Side-chain replacements in a minibinder directed at a STAS/SEC14 domain-containing protein

The target was a STAS/SEC14 domain-containing protein from Cytophagales, possibly a single domain of it.

Target sequence: MLTVAANERYDLKCDLNKNRMFITIKGLWKSKEGYLEDLEDACRKMQSGFTIHVDLTSMKPCGDIGIVHEHAQNTLMRYGLANTAEVQEDRALLRLTMAKYSDKSGMKKRVFFSHAEAEQWLDSLAK

Starting binder sequence: NPKHVNPKTKKELIAEQKRIAKKALSQLQEVIEEMKKEGMSKKEIKEAGMVLYDNFETSFIKEFENKSDSKIVINSAKQIAKDVKKETKKLLAQ

Modelled complex:
Amino acid sequence: MLTVAANERYDLKCDLNKNRMFITIKGLWKSKEGYLEDLEDACRKMQSGFTIHVDLTSMKPCGDIGIVHEHAQNTLMRYGLANTAEVQEDRALLRLTMAKYSDKSGMKKRVFFSHAEAEQWLDSLAK
Amino acid sequence: NPKHVNPKTKKELIAEQKRIAKKALSQLQEVIEEMKKEGMSKKEIKEAGMVLYDNFETSFIKEFENKSDSKIVINSAKQIAKDVKKETKKLLAQ
């Protein structure tokens, strides 16, 4: 597991054996300088066809989320993202807020309420 | 041999709208309190809270437009969304 970035707002880690990026958002999700640059650095560690595991269980959406998410999704897709497992708490506000952005990206995303189920699904796609 | 479950009735869809709206308001209140704890200004909290409401409203109405062609169900979703907007503004004014 290679750590590309880790700070008070997010972690970006890469598992080169699985060809999988792990993204964790921590607390109120506000713009933080360098996130999109760090994300692109993480993408450069991946091979095309990579998967991501996005942990939103500690995220609280705050304002500018749409613009940053659109740019992030475009970067991931440009580098050959194949599938996204997004782990959330089962919360109506978060689910409906995030649904708005997934409709625009063309990203192949599934939502989970368990990290184990998310990893199991992503692992099944590799086989 | 039917392979599909029966679709939800109008009554069931409206009850679902009310449950989702109630949960969303409770969760919005929690997020507002967290914004206060992180030291956000009243102006910042109001702006961020209204963006959250706008995103909720868009997705909420679209979800029920996708589930039903009924004007009763769709108009109920729109009215419930207006009620959520009013409560959101009250929360943000505090």

All structures and binding outcomes described here were predicted by computation, not measured.

The first variant, I20K/V31Y, was predicted to be deleterious relative to the starting binder, which remained the template (the best design so far). Both positions lay in binder helix 1, where I20 had grazed target A92, R95 and L96, and V31 had grazed target L28, P61 and L93. The variant could not be placed reliably on the target. A charge or a bulky ring may have been unwelcome beside these largely nonpolar residues, but the two effects could not be separated.

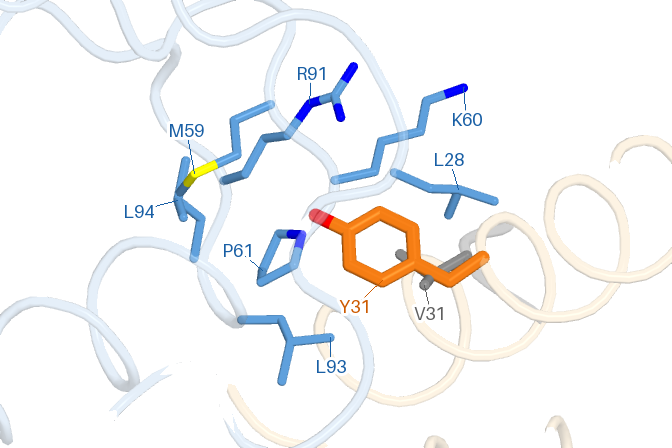
V31Y near target L28, P61 and L93, with the old side chain in gray, the new one in orange and target residues in blue. Only one of the repeated predictions is pictured each time, with dashes for its possible hydrogen bonds; only those that persist from model to model count as bonds in the text.

E34A, also in helix 1, was predicted to boost binding and became the template. The glutamate had rested against target L28 and K60, without a salt bridge, whereas alanine scarcely reached either. The contacts did not explain the gain, although alanine generally favors helix formation.

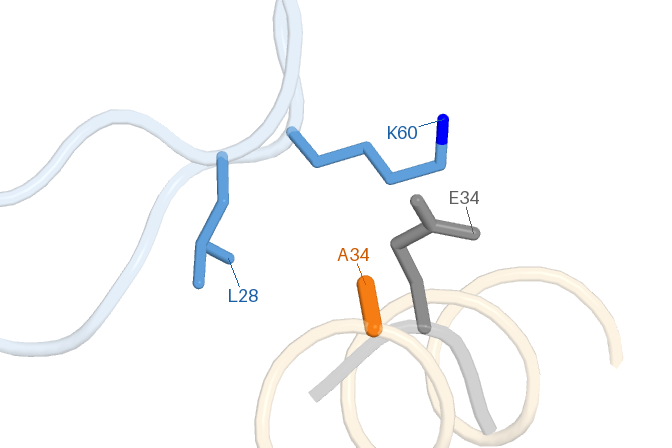
E34A beside target L28 and K60.

A24W was predicted to be strongly beneficial and was carried forward. The small alanine in helix 1 had only brushed target A92 and L93, while tryptophan packed against both. Binder V31 also gained contact with target L93, although binder A48, N55 and F60 lost packing with target C62, T97 and L96, respectively. The large ring probably covered a hydrophobic patch that alanine had left exposed.

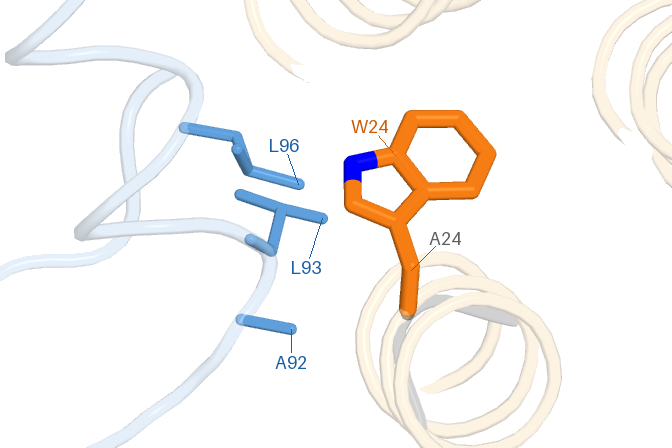
A24W beside target A92, L93 and L96.

For I20F/E38Q/F56H, the prediction was a sharp fall in binding, and the template was kept. No dependable binding mode emerged. Besides enlarging the peripheral I20, the variant removed the charge with which binder E38 paired with target R9, and put a more polar ring where F56, in helix 2, had lain against target L96. Any of these changes could have been responsible.

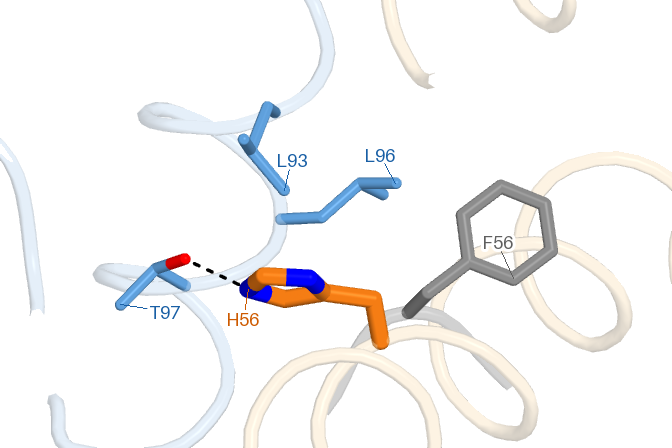
F56H near target L93, L96 and T97.

A34E/N55D/F60L was predicted to be beneficial and became the template. The restored E34 lay against target L28 and K60, now with a salt bridge to the lysine. In helix 2, D55 exchanged the asparagine's hydrogen bond to target K100 for a salt bridge and also contacted target T97. L60, like the phenylalanine before it, only skimmed target L96. Binder V31 lost its contact with target L93, and binder S59 lost a hydrogen bond to the target K100 backbone. Pairing acids with lysines plausibly helped, but no replacement was isolated, and glutamate at 34 had earlier fared worse than alanine.

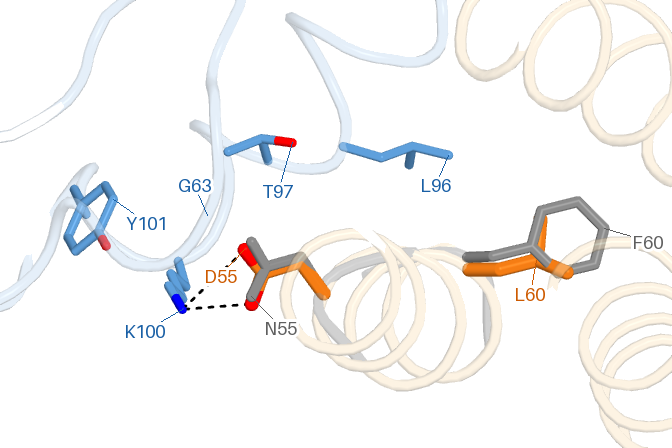
N55D and F60L near target L96, T97 and K100.

I20N/E34K was predicted to diminish binding greatly and was discarded. The model found no convincing arrangement of the complex. Lysine at binder position 34 would have faced target K60, turning an attraction into a likely repulsion, while asparagine made position 20 polar near target A92 and L96. Their separate contributions were unknown.

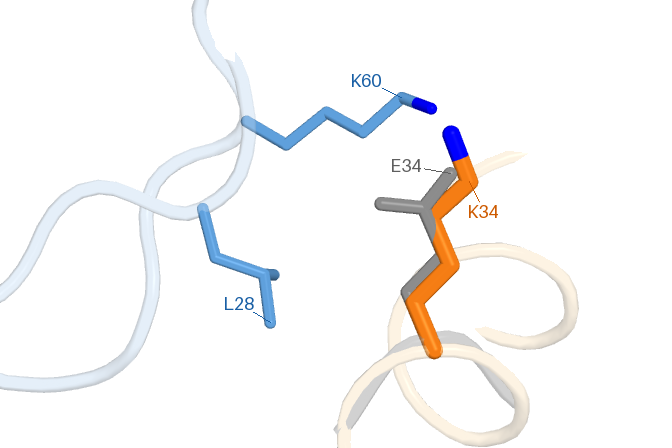
E34K beside target L28 and K60, with the variant laid onto the template's pose.

Q27L/E38D/V51A was likewise predicted to be strongly deleterious, leaving the template in place. Binder Q27, in helix 1, had contacted target R91 and L93 and hydrogen-bonded to the backbone of A92 and L93, which a leucine side chain cannot do. The shorter acid at 38 may have fallen short of target R9, and alanine at 51, in helix 2, offered less surface to target G63 and D64. These explanations remained tentative because the variant had no reliable docked structure.

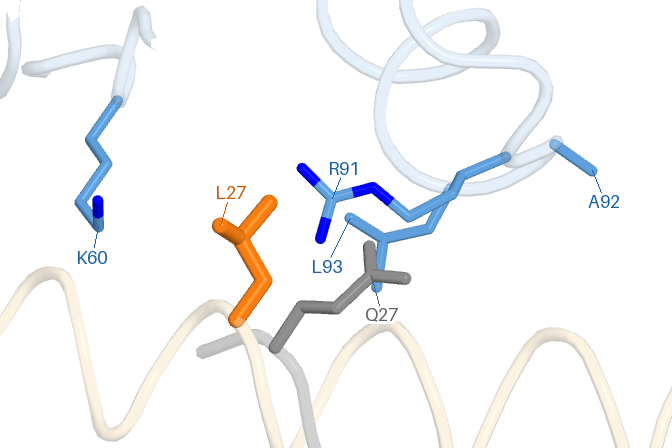
Q27L near target R91, A92 and L93.

The single replacement Q27N was predicted to be neutral and was not adopted. Asparagine preserved both the packing against target R91 and L93 and the hydrogen bonding to the A92 and L93 backbone, and binder L52 gained contact with target L93. The amide group thus appeared to matter more than the exact length of the side chain.

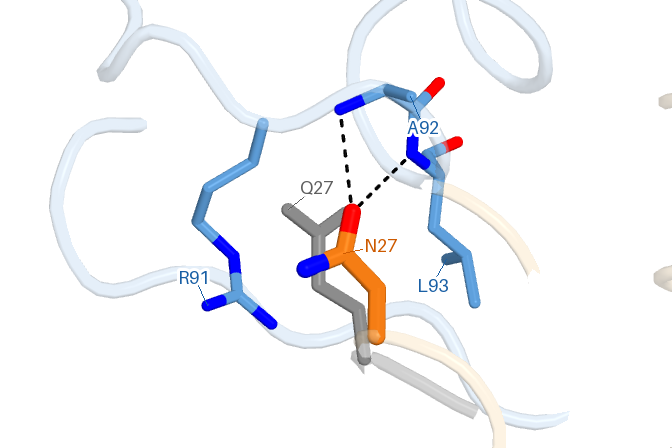
Q27N beside target R91, A92 and L93.

A large loss of binding was predicted for L52S/D55Y/S59I, all in helix 2, and the variant was set aside. Its position on the target was uncertain. In the template, L52 had met target P61, D55 had paired with target K100, and S59 had hydrogen-bonded to the backbone of target L96. The variant thus gave up nonpolar bulk, a charge and a hydroxyl at once.

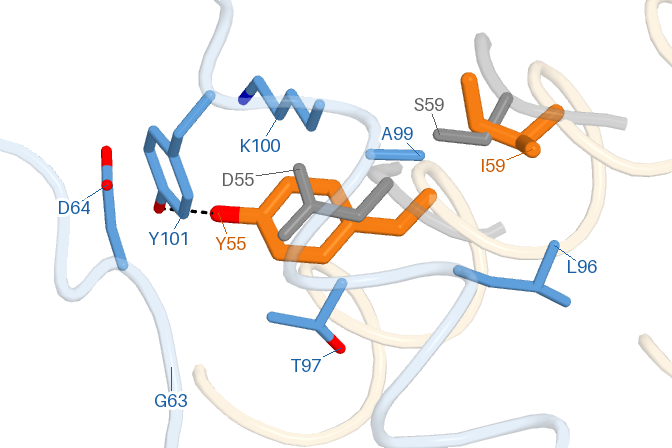
D55Y and S59I near target L96, T97 and K100.

I80V was predicted to leave binding essentially unchanged, and isoleucine was retained. Neither residue at this helix 3 position made lasting contact with the target, so removing a methyl group probably mattered little to the interface.

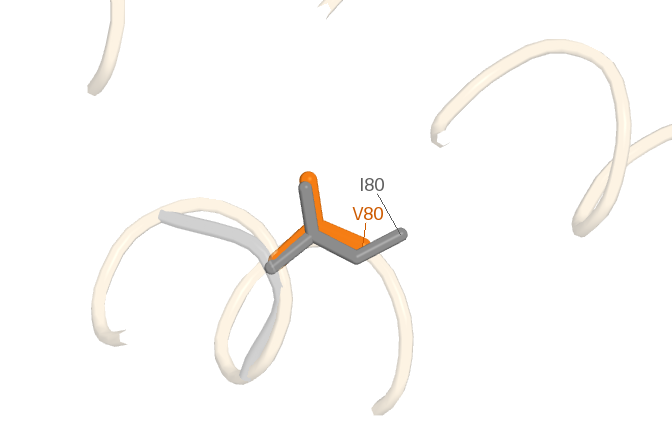
I80V, with no target residue close enough to be drawn.

M40I/V51S was predicted to boost binding and became the template. In the loop after binder helix 1, methionine had contacted target C62, whereas isoleucine leaned on target K30. S51 kept the valine's contacts with target G63 and D64 and added a hydrogen bond to the D64 backbone. Binder V31 and L52 both gained contact with target L93, while binder K62 came near the like-charged target K104. A small hydroxyl seemed well suited to the backbone of this target loop, although either replacement could have supplied the gain.

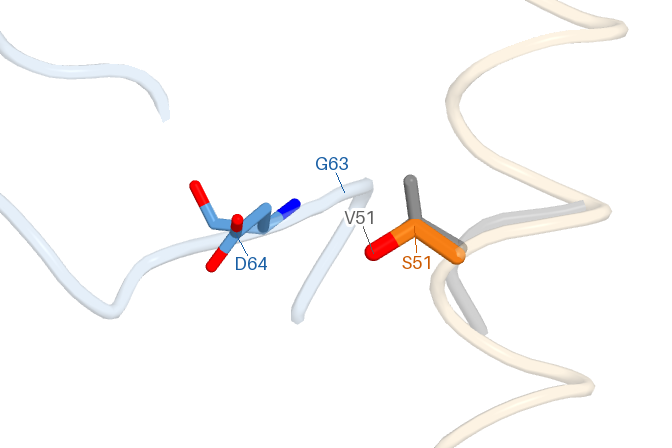
V51S beside target G63 and D64.

L60E, in helix 2, was predicted to be strongly deleterious and was rejected. The leucine had made only marginal contact with target L96, yet with glutamate no credible complex was obtained. Since both phenylalanine and leucine had been accommodated, the position probably required a hydrophobic residue, whether to border the target leucine or to support the binder's own fold.

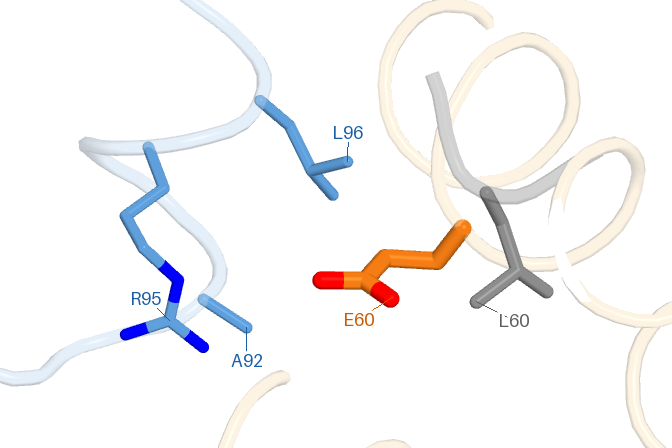
L60E near target A92, R95 and L96.

Predicted binding fell steeply with A48L/K62Y, also in helix 2, so the template stood. Leucine pressed against target C62 and G63, which alanine had only grazed, and tyrosine removed the like-charge approach to target K104 without making a stable contact of its own. Binder V31, however, lost its contact with target C62. The contacts gave no clear account of so large a decline, though leucine may have crowded the target loop.

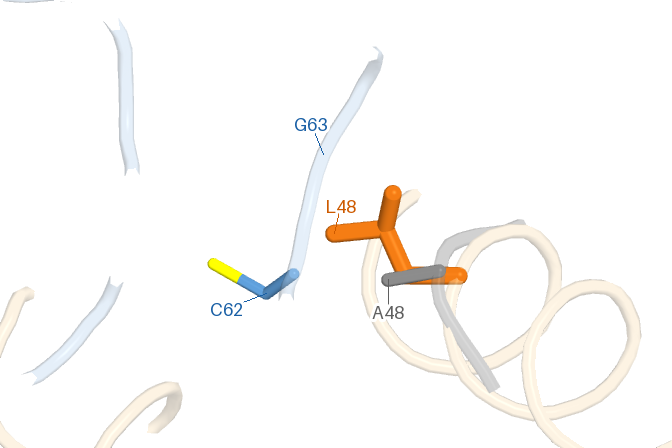
A48L beside target C62 and G63.

I20E/S59F was predicted to diminish binding severely and was not kept. No trustworthy bound structure resulted. Phenylalanine could not reproduce the hydrogen bond from binder S59 to the target L96 backbone and may have been too large for the site, while glutamate put a charge at the previously nonpolar position 20. The effect of each replacement was unresolved.

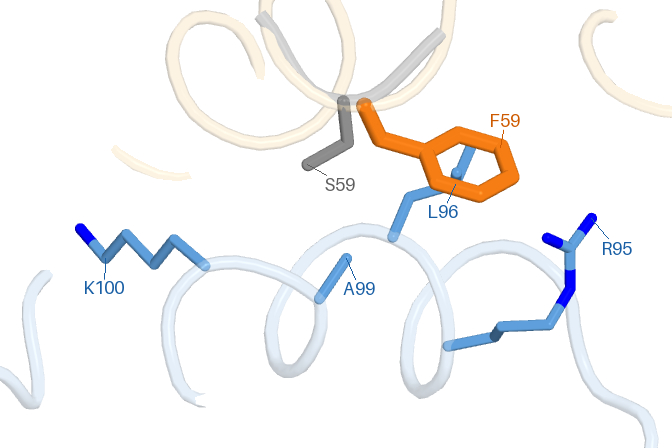
S59F near target R95, L96, A99 and K100, with the variant laid onto the template's pose.

The reversion W24A was predicted to be strongly deleterious, and tryptophan was retained. Alanine still touched target L93 but no longer packed against A92. Binder V31 shifted from target C62 and L93 to K60, binder S51 lost contact with target G63, and binder L52 gained contact with target T97. This rearrangement suggested that the tryptophan helped seat the wider interface as well as covering its own patch.

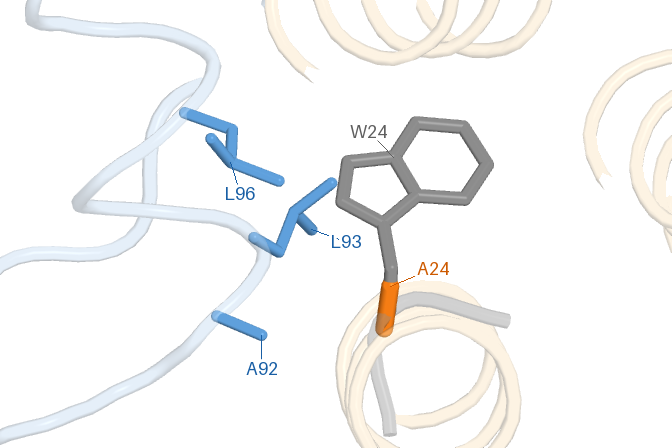
W24A beside target A92, L93 and L96.

Q27I was predicted to reduce binding greatly and was not adopted. Isoleucine lacked the amide that had hydrogen-bonded to the backbone of target A92 and L93, and the variant had no well-defined placement. Together with the tolerated asparagine and the unfavorable leucine-containing variant, this pointed to a need for side-chain hydrogen bonding at binder position 27.

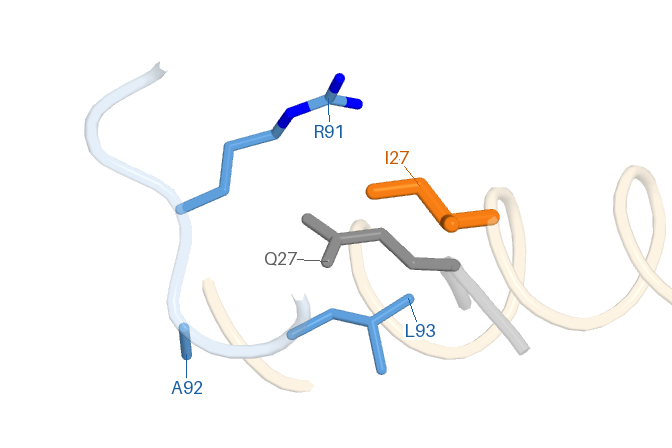
Q27I near target R91, A92 and L93.

The best design overall was the template established by M40I/V51S. It differed from the starting binder by A24W/M40I/V51S/N55D/F60L, had a confidently modelled interface and was predicted to bind far better.

Final binder sequence: NPKHVNPKTKKELIAEQKRIAKKWLSQLQEVIEEMKKEGISKKEIKEAGMSLYDDFETSLIKEFENKSDSKIVINSAKQIAKDVKKETKKLLAQ

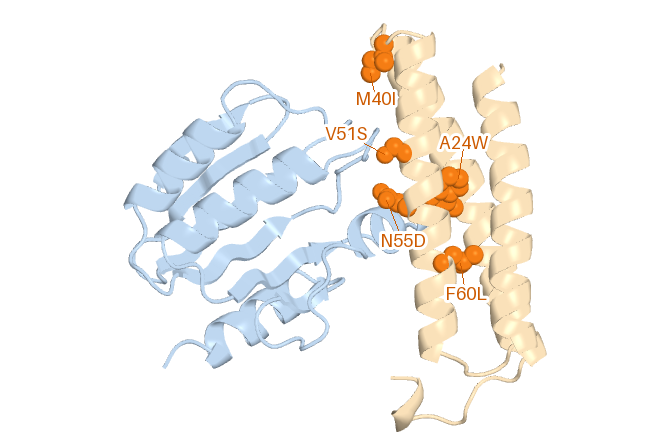
The final complex, with the target in pale blue, the binder in pale orange and the side chains that differ from the start as orange spheres.

Overall, the predictions favored a binder that covered the target's nonpolar surface while satisfying the backbone groups and positive charges around it. Single replacements gave the clearest support for a large aromatic residue at binder position 24 against target A92 and L93, an amide at 27 for the backbone of those residues, and a hydrophobic residue at 60. In the final model, binder V31, M35, I40, L52 and F56 supplied further packing, and serines at 51 and 59 hydrogen-bonded to the backbone of target D64 and L96. Binder E34, E38, D55 and E63 paired with target K60, R9, K100 and R95, respectively, although the acid at 34 was dispensable in an early template.

The predictions disfavored alanine at binder position 24, aliphatic residues at 27 and glutamate at 60. With less certainty, because these changes were made only in combination, they also argued against replacing I20, adding bulk at 31, 48 or 59, making 52 or 56 polar, shortening or neutralizing E38, removing the charge at 55, and placing lysine opposite target K60.